# Recognition of ApaG by a nanobody

A leucine on one strand of the bacterial protein ApaG was the meeting point for the binding loops of a designed nanobody, with CDR1, CDR2 and CDR3 all resting against it.

Target sequence: MSAENKILIEVFPRYIADQSMPSAHKYAFAYTIKITNAGATAAKLISRHWLITDANGKVEDVRGEGVIGKTPYLKPGEEFTYTSGALIETAVGVMQGEYTMLSDSGENFDVPIPRFTLSIPRTLH

Starting nanobody: EVQLVESGGGLVQPGRSLTLSCAASGFDVRFSVMGWYRQAPGKQRELVALIAFFGTYSADSVKGRFTISRDNAKNSIYLQMNSLRPEDTALYYCAKNSSHQMQTATPKSAYWGQGTQVTVSS

Co-folded model of the target and the binder:
Amino acid sequence: MSAENKILIEVFPRYIADQSMPSAHKYAFAYTIKITNAGATAAKLISRHWLITDANGKVEDVRGEGVIGKTPYLKPGEEFTYTSGALIETAVGVMQGEYTMLSDSGENFDVPIPRFTLSIPRTLH
Amino acid sequence: EVQLVESGGGLVQPGRSLTLSCAASGFDVRFSVMGWYRQAPGKQRELVALIAFFGTYSADSVKGRFTISRDNAKNSIYLQMNSLRPEDTALYYCAKNSSHQMQTATPKSAYWGQGTQVTVSS
């Protein structure tokens, strides 16, 4: 990622107990993502790609336009925060992925999303 | 066997409201990603709204006017359509996505209902 195209990603996952049903192997998680344009050029988020892996090794490949129905346009210094969710069949899983951004220069570039763990709170194990 | 049965379509005047229903069987709507799609004559099928365990999505063209909802006890989803416009005229389909994750792209694998016609005209 060039100095002109610098995007910072912060992820804050959490378990949603009241939307889960462990007896049916359904574990619901929310994740809040903060996206900051720390570069010199404005850019638009156009698509996302997720790999979601559960503790049984099952992998779900998720692709879509934008995030939560939006394609945010970020000027230098701007940020966008959103919350979405994942439903997995085990109490622990891993998410990783990338965003595809379109710079004002007309070039697409990929932004890796750091791998993070989905896990129930330790007191619920 | 997964089955989806839409109902509630009809002929309405512009500015009026209509509620579409989709009764599901063979699976639990609570843990499914489901949606409403529509297809006008000569156009491609387009996403209208999605519902998942954590939230909902509505297309920009209907945002603020249409609301998707779920009734777990009746194993059904609904589309409340307010402030209807002639351009909302279409065959409306209920769909169940095979994925547990909300995706706005056309699903690679989905179950579809037969559709219910909505016609908005004077």

All structures and effects on binding were computed, not measured. Numbering runs sequentially along each chain and follows no antibody scheme. Each candidate was made from, and compared with, the current lead, initially the starting nanobody.

## Around the target's Leu87

After Arg30→Tyr, Phe53→Trp, Tyr57→Ile and Gln101→Ser, the binder showed a large predicted loss in affinity. Phe53 in CDR2 had covered the target's Gln19, Ala28 and Gly85 to Leu87, while Gln101 in CDR3 had hydrogen-bonded to ApaG's Glu60 and Leu87 backbone. Tryptophan may have been too large and serine too short, but no reliable pose emerged to check this.

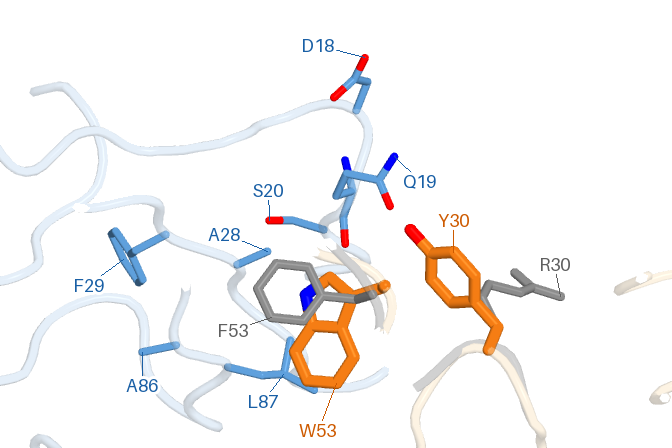
Phe53→Trp and Arg30→Tyr are overlaid on the earlier pose, with old side chains gray, new ones orange, and target residues, including Gln19, Ala28 and Leu87, blue. In every panel, a dashed line is a polar contact in that particular model; the discussion ignores those that don't recur across predictions.

For Phe31→Ile in CDR1, the prediction was weaker binding. The ring had lain against the target's Met21, Lys26 and Leu87. Although the candidate could not be placed with confidence, this lone swap suggested that a smaller, branched hydrocarbon covered that patch less well.

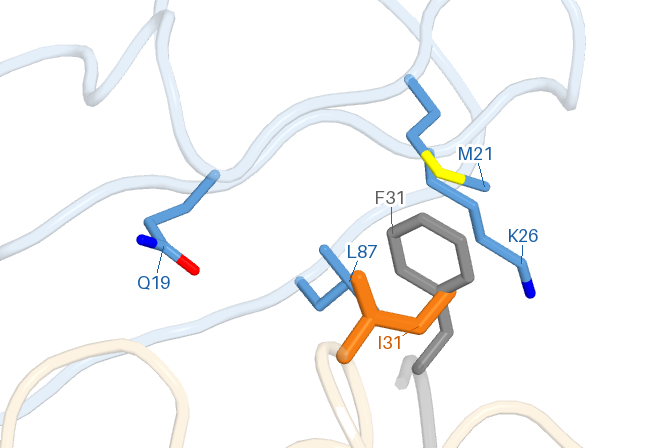
Phe31→Ile is shown beside the target's Met21, Lys26 and Leu87.

Given Phe54→Asp, Ser99→Gly, His100→Asn and Thr104→Val, the candidate was expected to fall short of the current lead. Its pose was uncertain. The binder's Phe54 had rested on ApaG's Ser84 and Gly85, and its His100 on Leu87. The swaps at 99 and 104 also removed hydroxyls from residues that had hydrogen-bonded to the target's Glu60 and Glu65 backbone, leaving several possible causes.

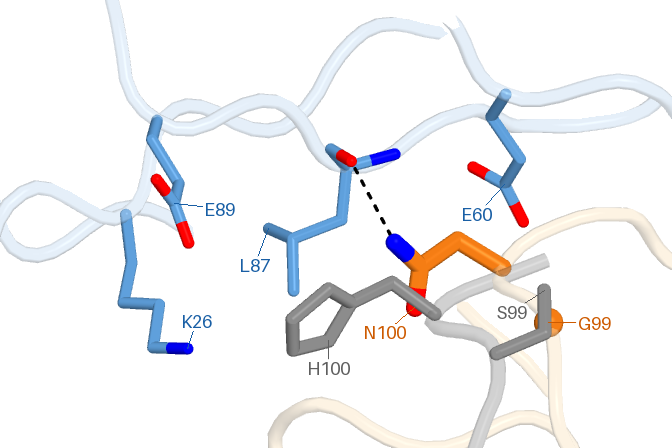
His100→Asn and Ser99→Gly appear with the target's Glu60 and Leu87.

After Arg30→Met, Phe54→Thr, Ser99→Thr and Gln103→Tyr, computed affinity fell steeply. The binder's Arg30 had only grazed ApaG's Met21, whereas Gln103 had leaned on the target's Val62. Losing the ring at 54 or adding one at 103 may have spoiled the fit, though there was no dependable structure to inspect.

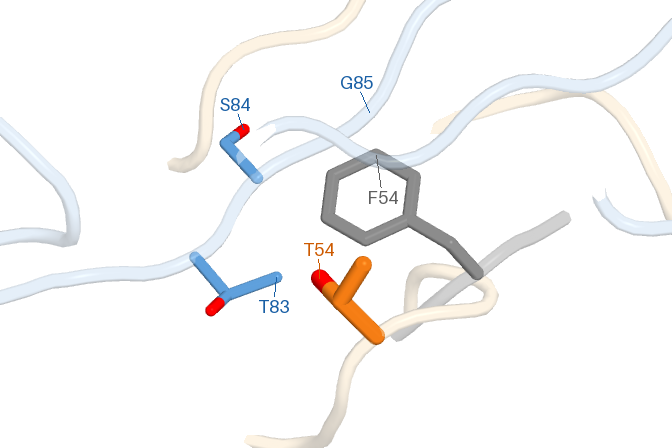
Phe54→Thr is drawn with the target's Thr83, Ser84 and Gly85.

For Phe31→Lys, Ser99→Phe, Gln101→Ile and Gln103→Tyr, the prediction was far weaker binding. Lysine brought a positive charge to a position near the target's Lys26, and isoleucine lacked the hydrogen-bonding amide of the binder's Gln101. With the pose unresolved, no single swap could be blamed.

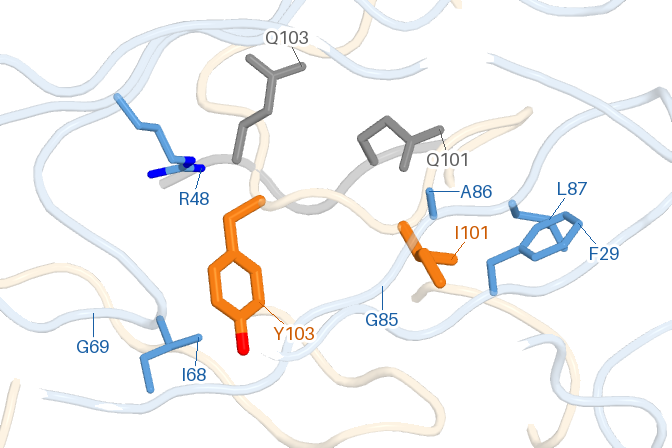
Gln101→Ile and Gln103→Tyr appear with the target's Arg48, Ile68 and Ala86.

## Along the strands and the Ile68 loop

Given Tyr57→Asn in CDR2, the candidate was expected to bind about as well as the current lead, which was retained. Tyrosine had rested on the target's Gly69. Asparagine scarcely reached it, while the binder's Phe54 picked up ApaG's Thr83. The ring at 57 therefore seemed dispensable.

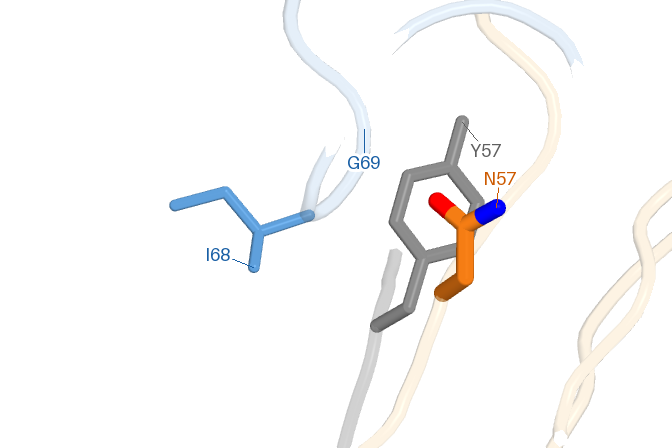
Tyr57→Asn is shown beside the target's Ile68 and Gly69.

After Gly55→Leu, Tyr57→Asn, Gln101→Val and Gln103→Asp, the candidate showed a large predicted gain in affinity and became the current lead. In CDR2, Leu55 lay against the target's Ala30, Thr83 and Ser84, where glycine had made no lasting contact, and Asn57 met ApaG's Ile68. In CDR3, Val101 gave up glutamine's hydrogen bonds but stayed against the target's nonpolar Ile52 and Val62, while Asp103 formed a salt bridge with its Arg48.

The pose also shifted, pairing the framework's Asp60 and Arg70 with ApaG's Lys70 and Gln19, respectively, and breaking earlier hydrogen bonds from the binder's Met102 and Thr104. Added packing and complementary charges plausibly outweighed the losses, but the credit belonged to the combination.

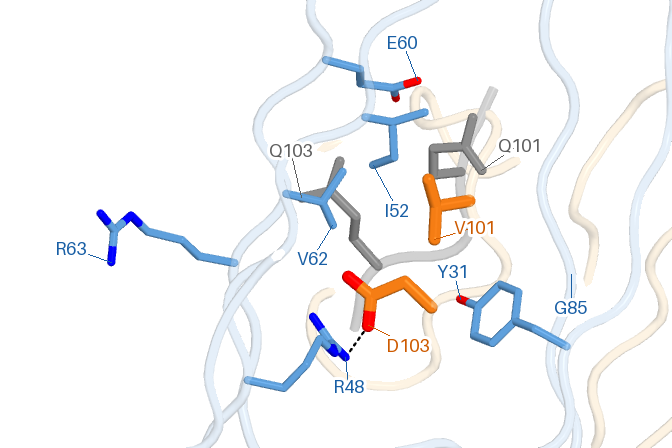
Gln101→Val and Gln103→Asp are drawn with the target's Arg48, Ile52 and Val62.

For Phe53→His, the prediction was weaker binding. Histidine still touched the target's Gln19 but let go of Ala28, Gly85, Ala86 and Leu87. That nonpolar surface probably suited a benzene ring better than a smaller, polar imidazole.

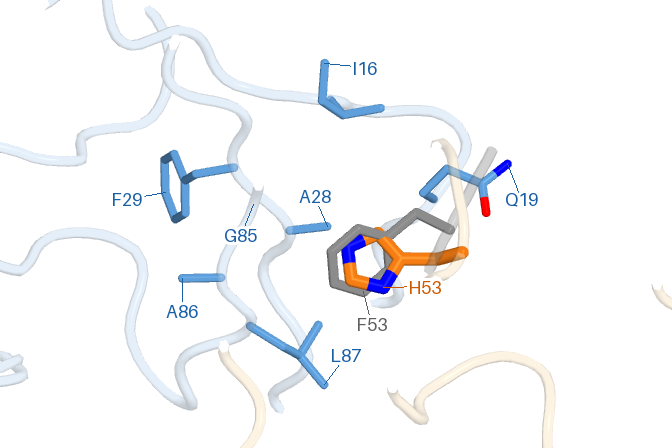
Phe53→His appears with the target's Gln19, Ala28 and Gly85 to Leu87.

Given Thr104→Pro in CDR3, the candidate was expected to surpass the current lead, and it took over. In the shifted pose, threonine had both touched the target's Ile68 and Gly69 and hydrogen-bonded to their backbone. Proline kept only the packing, and the binder's Leu55 slipped off ApaG's Ala30. The contacts did not explain the gain, though proline may have stiffened the loop in a useful shape.

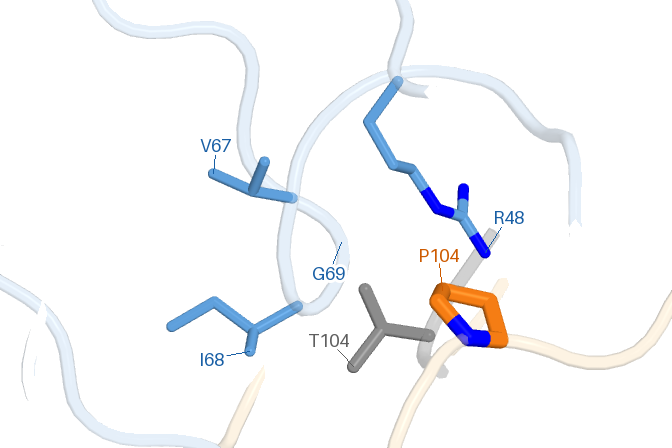
Thr104→Pro is shown beside the target's Arg48, Ile68 and Gly69.

After Leu55→Tyr, Ser99→Tyr, His100→Ile and Pro104→Leu, modelled affinity dropped sharply. The pose moved, and the binder's Tyr99 gained a hydrogen bond to ApaG's Asp54 and contact with its Lys58, Glu60 and Ile88. However, Tyr55 lost leucine's hold on the target's Thr83 and Ser84, and Leu104 merely brushed its Arg48 and Gly69. The new contacts apparently could not repay the lost fit.

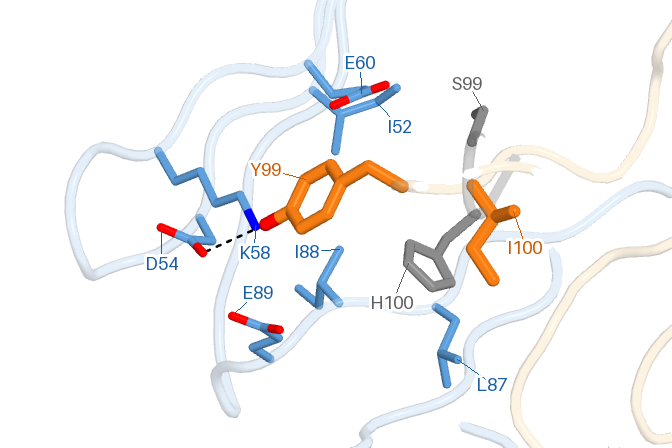
Ser99→Tyr and His100→Ile appear with the target's Asp54, Lys58, Glu60 and Leu87.

For Asn57→Trp, the prediction was weaker binding. Tryptophan preserved both the packing against the target's Ile68 and the hydrogen bond to its backbone, and also reached Gly69. These contacts offered no clear reason for the decline.

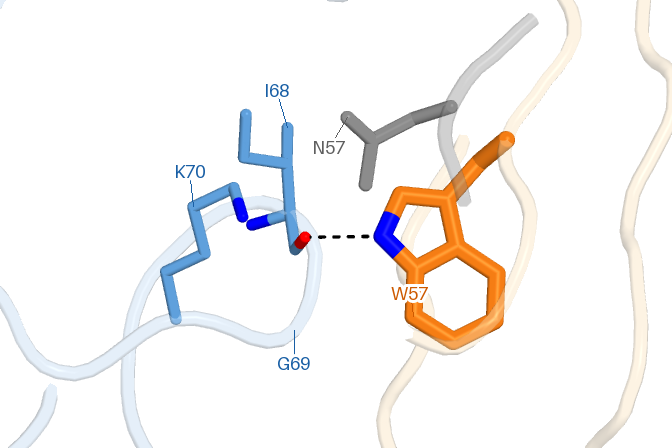
Asn57→Trp is drawn beside the target's Ile68, Gly69 and Lys70.

## CDR3 and its neighbors

Given Arg30→Phe, Ser58→Trp, Ser99→Lys and His100→Lys, the candidate was expected to fall far short of the current lead. Binder positions 30, 58 and 99 had only skimmed ApaG, but His100 had lain on the target's Leu87, its backbone bonded to that residue and to Glu60. Added bulk or adjacent positive charges may have disturbed this arrangement, although no trustworthy pose was obtained.

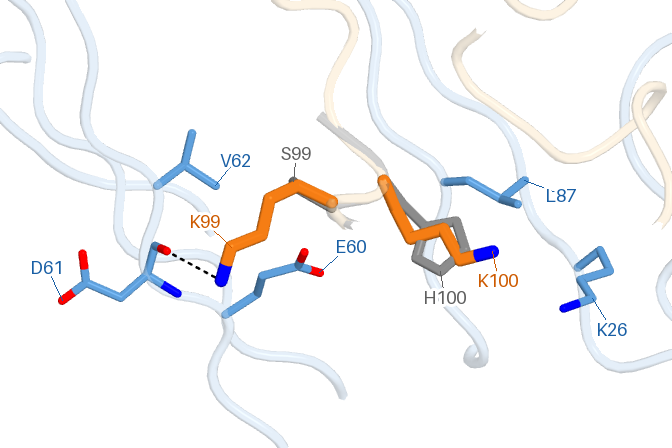
His100→Lys and Ser99→Lys appear with the target's Lys26, Glu60 and Leu87.

After Leu50→Tyr, Phe53→Asn, His100→Met and Met102→Asn, the binder showed a predicted loss in affinity. Tyr50 reached the target's Ile68, while Met100 and Asn102 widened their packing and kept the main-chain hydrogen bonds. Asn53, however, held only ApaG's Gln19. The resemblance to Phe53→His made the missing ring a likely contributor.

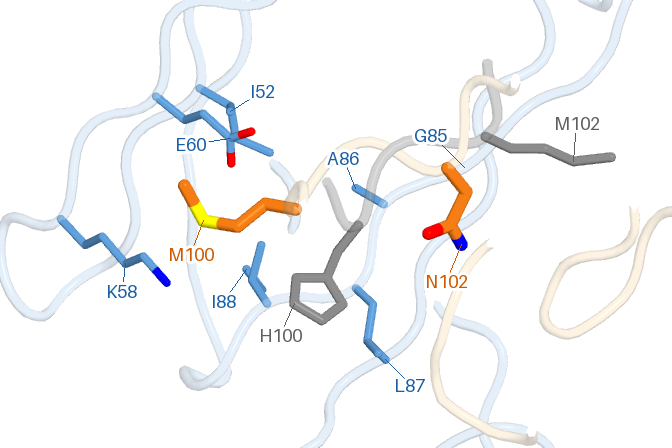
His100→Met and Met102→Asn are shown with the target's Ile52, Glu60, Gly85 and Leu87.

For Phe53→Tyr, Met102→Leu, Asp103→Trp and Pro104→Arg, the prediction was much weaker binding. The candidate found no convincing placement. Tryptophan removed the charge that had paired with the target's Arg48, and arginine put a like charge nearby in place of proline. Either could have hurt, as could the other swaps.

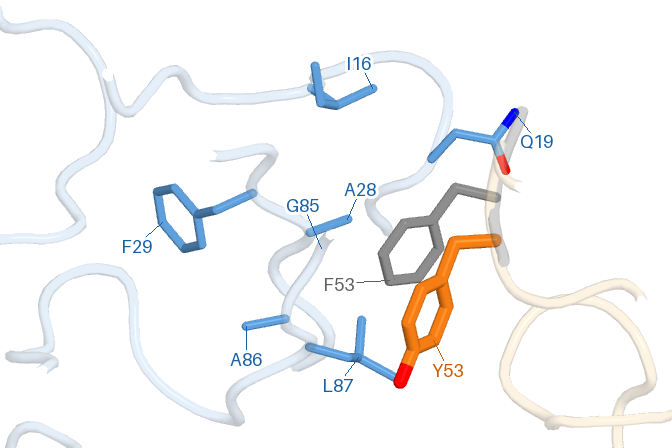
Phe53→Tyr is drawn with the target's Gln19, Ala28 and Leu87.

Given Pro107→Asp, the candidate was expected to roughly equal the current lead, and the swap was not kept. Neither residue at this CDR3 position made steady contact with ApaG, which probably explained the tolerance.

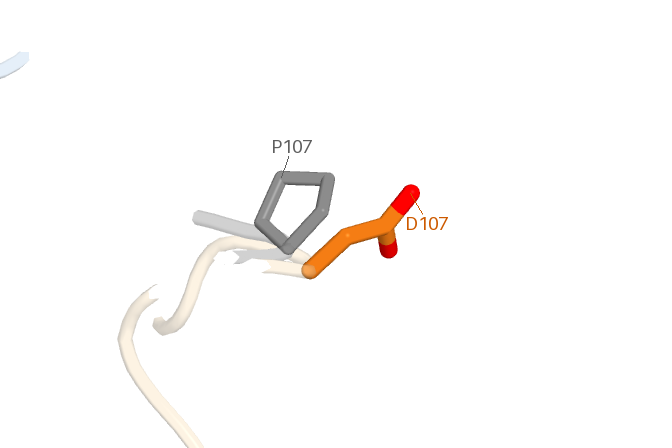
Pro107→Asp is shown with no target residue close enough to draw.

## CDR2 beside the target's Gln19

After Phe54→Asp, the candidate showed a predicted gain in affinity and became the current lead. The ring had come to lie on the target's Ile16 and Gln19. Aspartate kept the Gln19 contact but sat near ApaG's Asp18, normally an unfavorable pairing, while the binder's Leu55 regained the target's Ala30. A smaller residue may have let its neighbor settle, but the contacts explained the gain only in part. The same swap had earlier belonged to a losing combination on a different lead, which had said little about its individual worth.

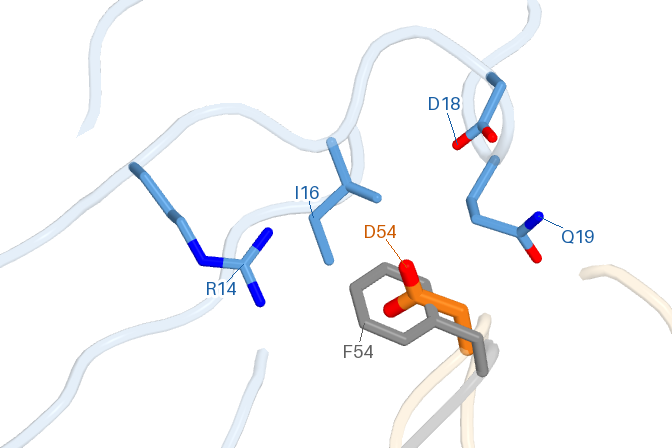
Phe54→Asp appears with the target's Arg14, Ile16, Asp18 and Gln19.

## The whole interface

The best design carried Phe54→Asp, Gly55→Leu, Tyr57→Asn, Gln101→Val, Gln103→Asp and Thr104→Pro. Its interface was modelled with confidence, and it was predicted to bind far better than the start.

Final sequence: EVQLVESGGGLVQPGRSLTLSCAASGFDVRFSVMGWYRQAPGKQRELVALIAFDLTNSADSVKGRFTISRDNAKNSIYLQMNSLRPEDTALYYCAKNSSHVMDPATPKSAYWGQGTQVTVSS

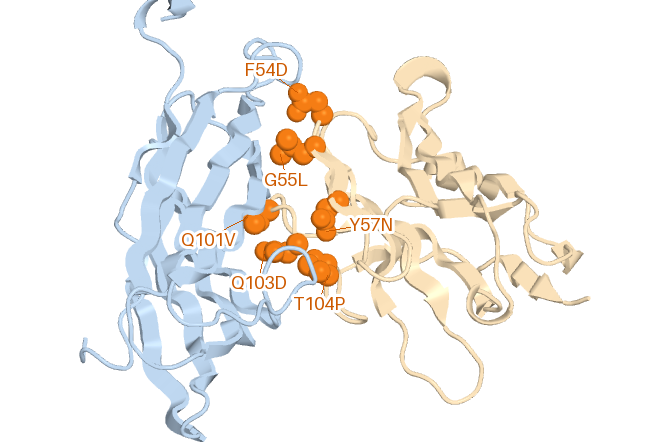
The final complex is shown with ApaG pale blue, the binder pale orange and the side chains that differ from the start as orange spheres.

The predictions favored phenylalanine at binder positions 31 and 53, against the target's Leu87, with the backbone of binder residues 100 and 102 hydrogen-bonded along the same strand. As a group, they favored Leu55 on ApaG's Ala30, Thr83 and Ser84, a compact Asn57 at its Ile68, a nonpolar Val101 against its Ile52 and Val62, and an acidic Asp103 facing its Arg48. In that setting, with the framework's Asp60 paired to the target's Lys70, they preferred proline at 104 and aspartate at 54.

They disfavored isoleucine at 31, smaller polar residues at 53 and tryptophan at 57, along with combinations that put bulky side chains at 99 or 103.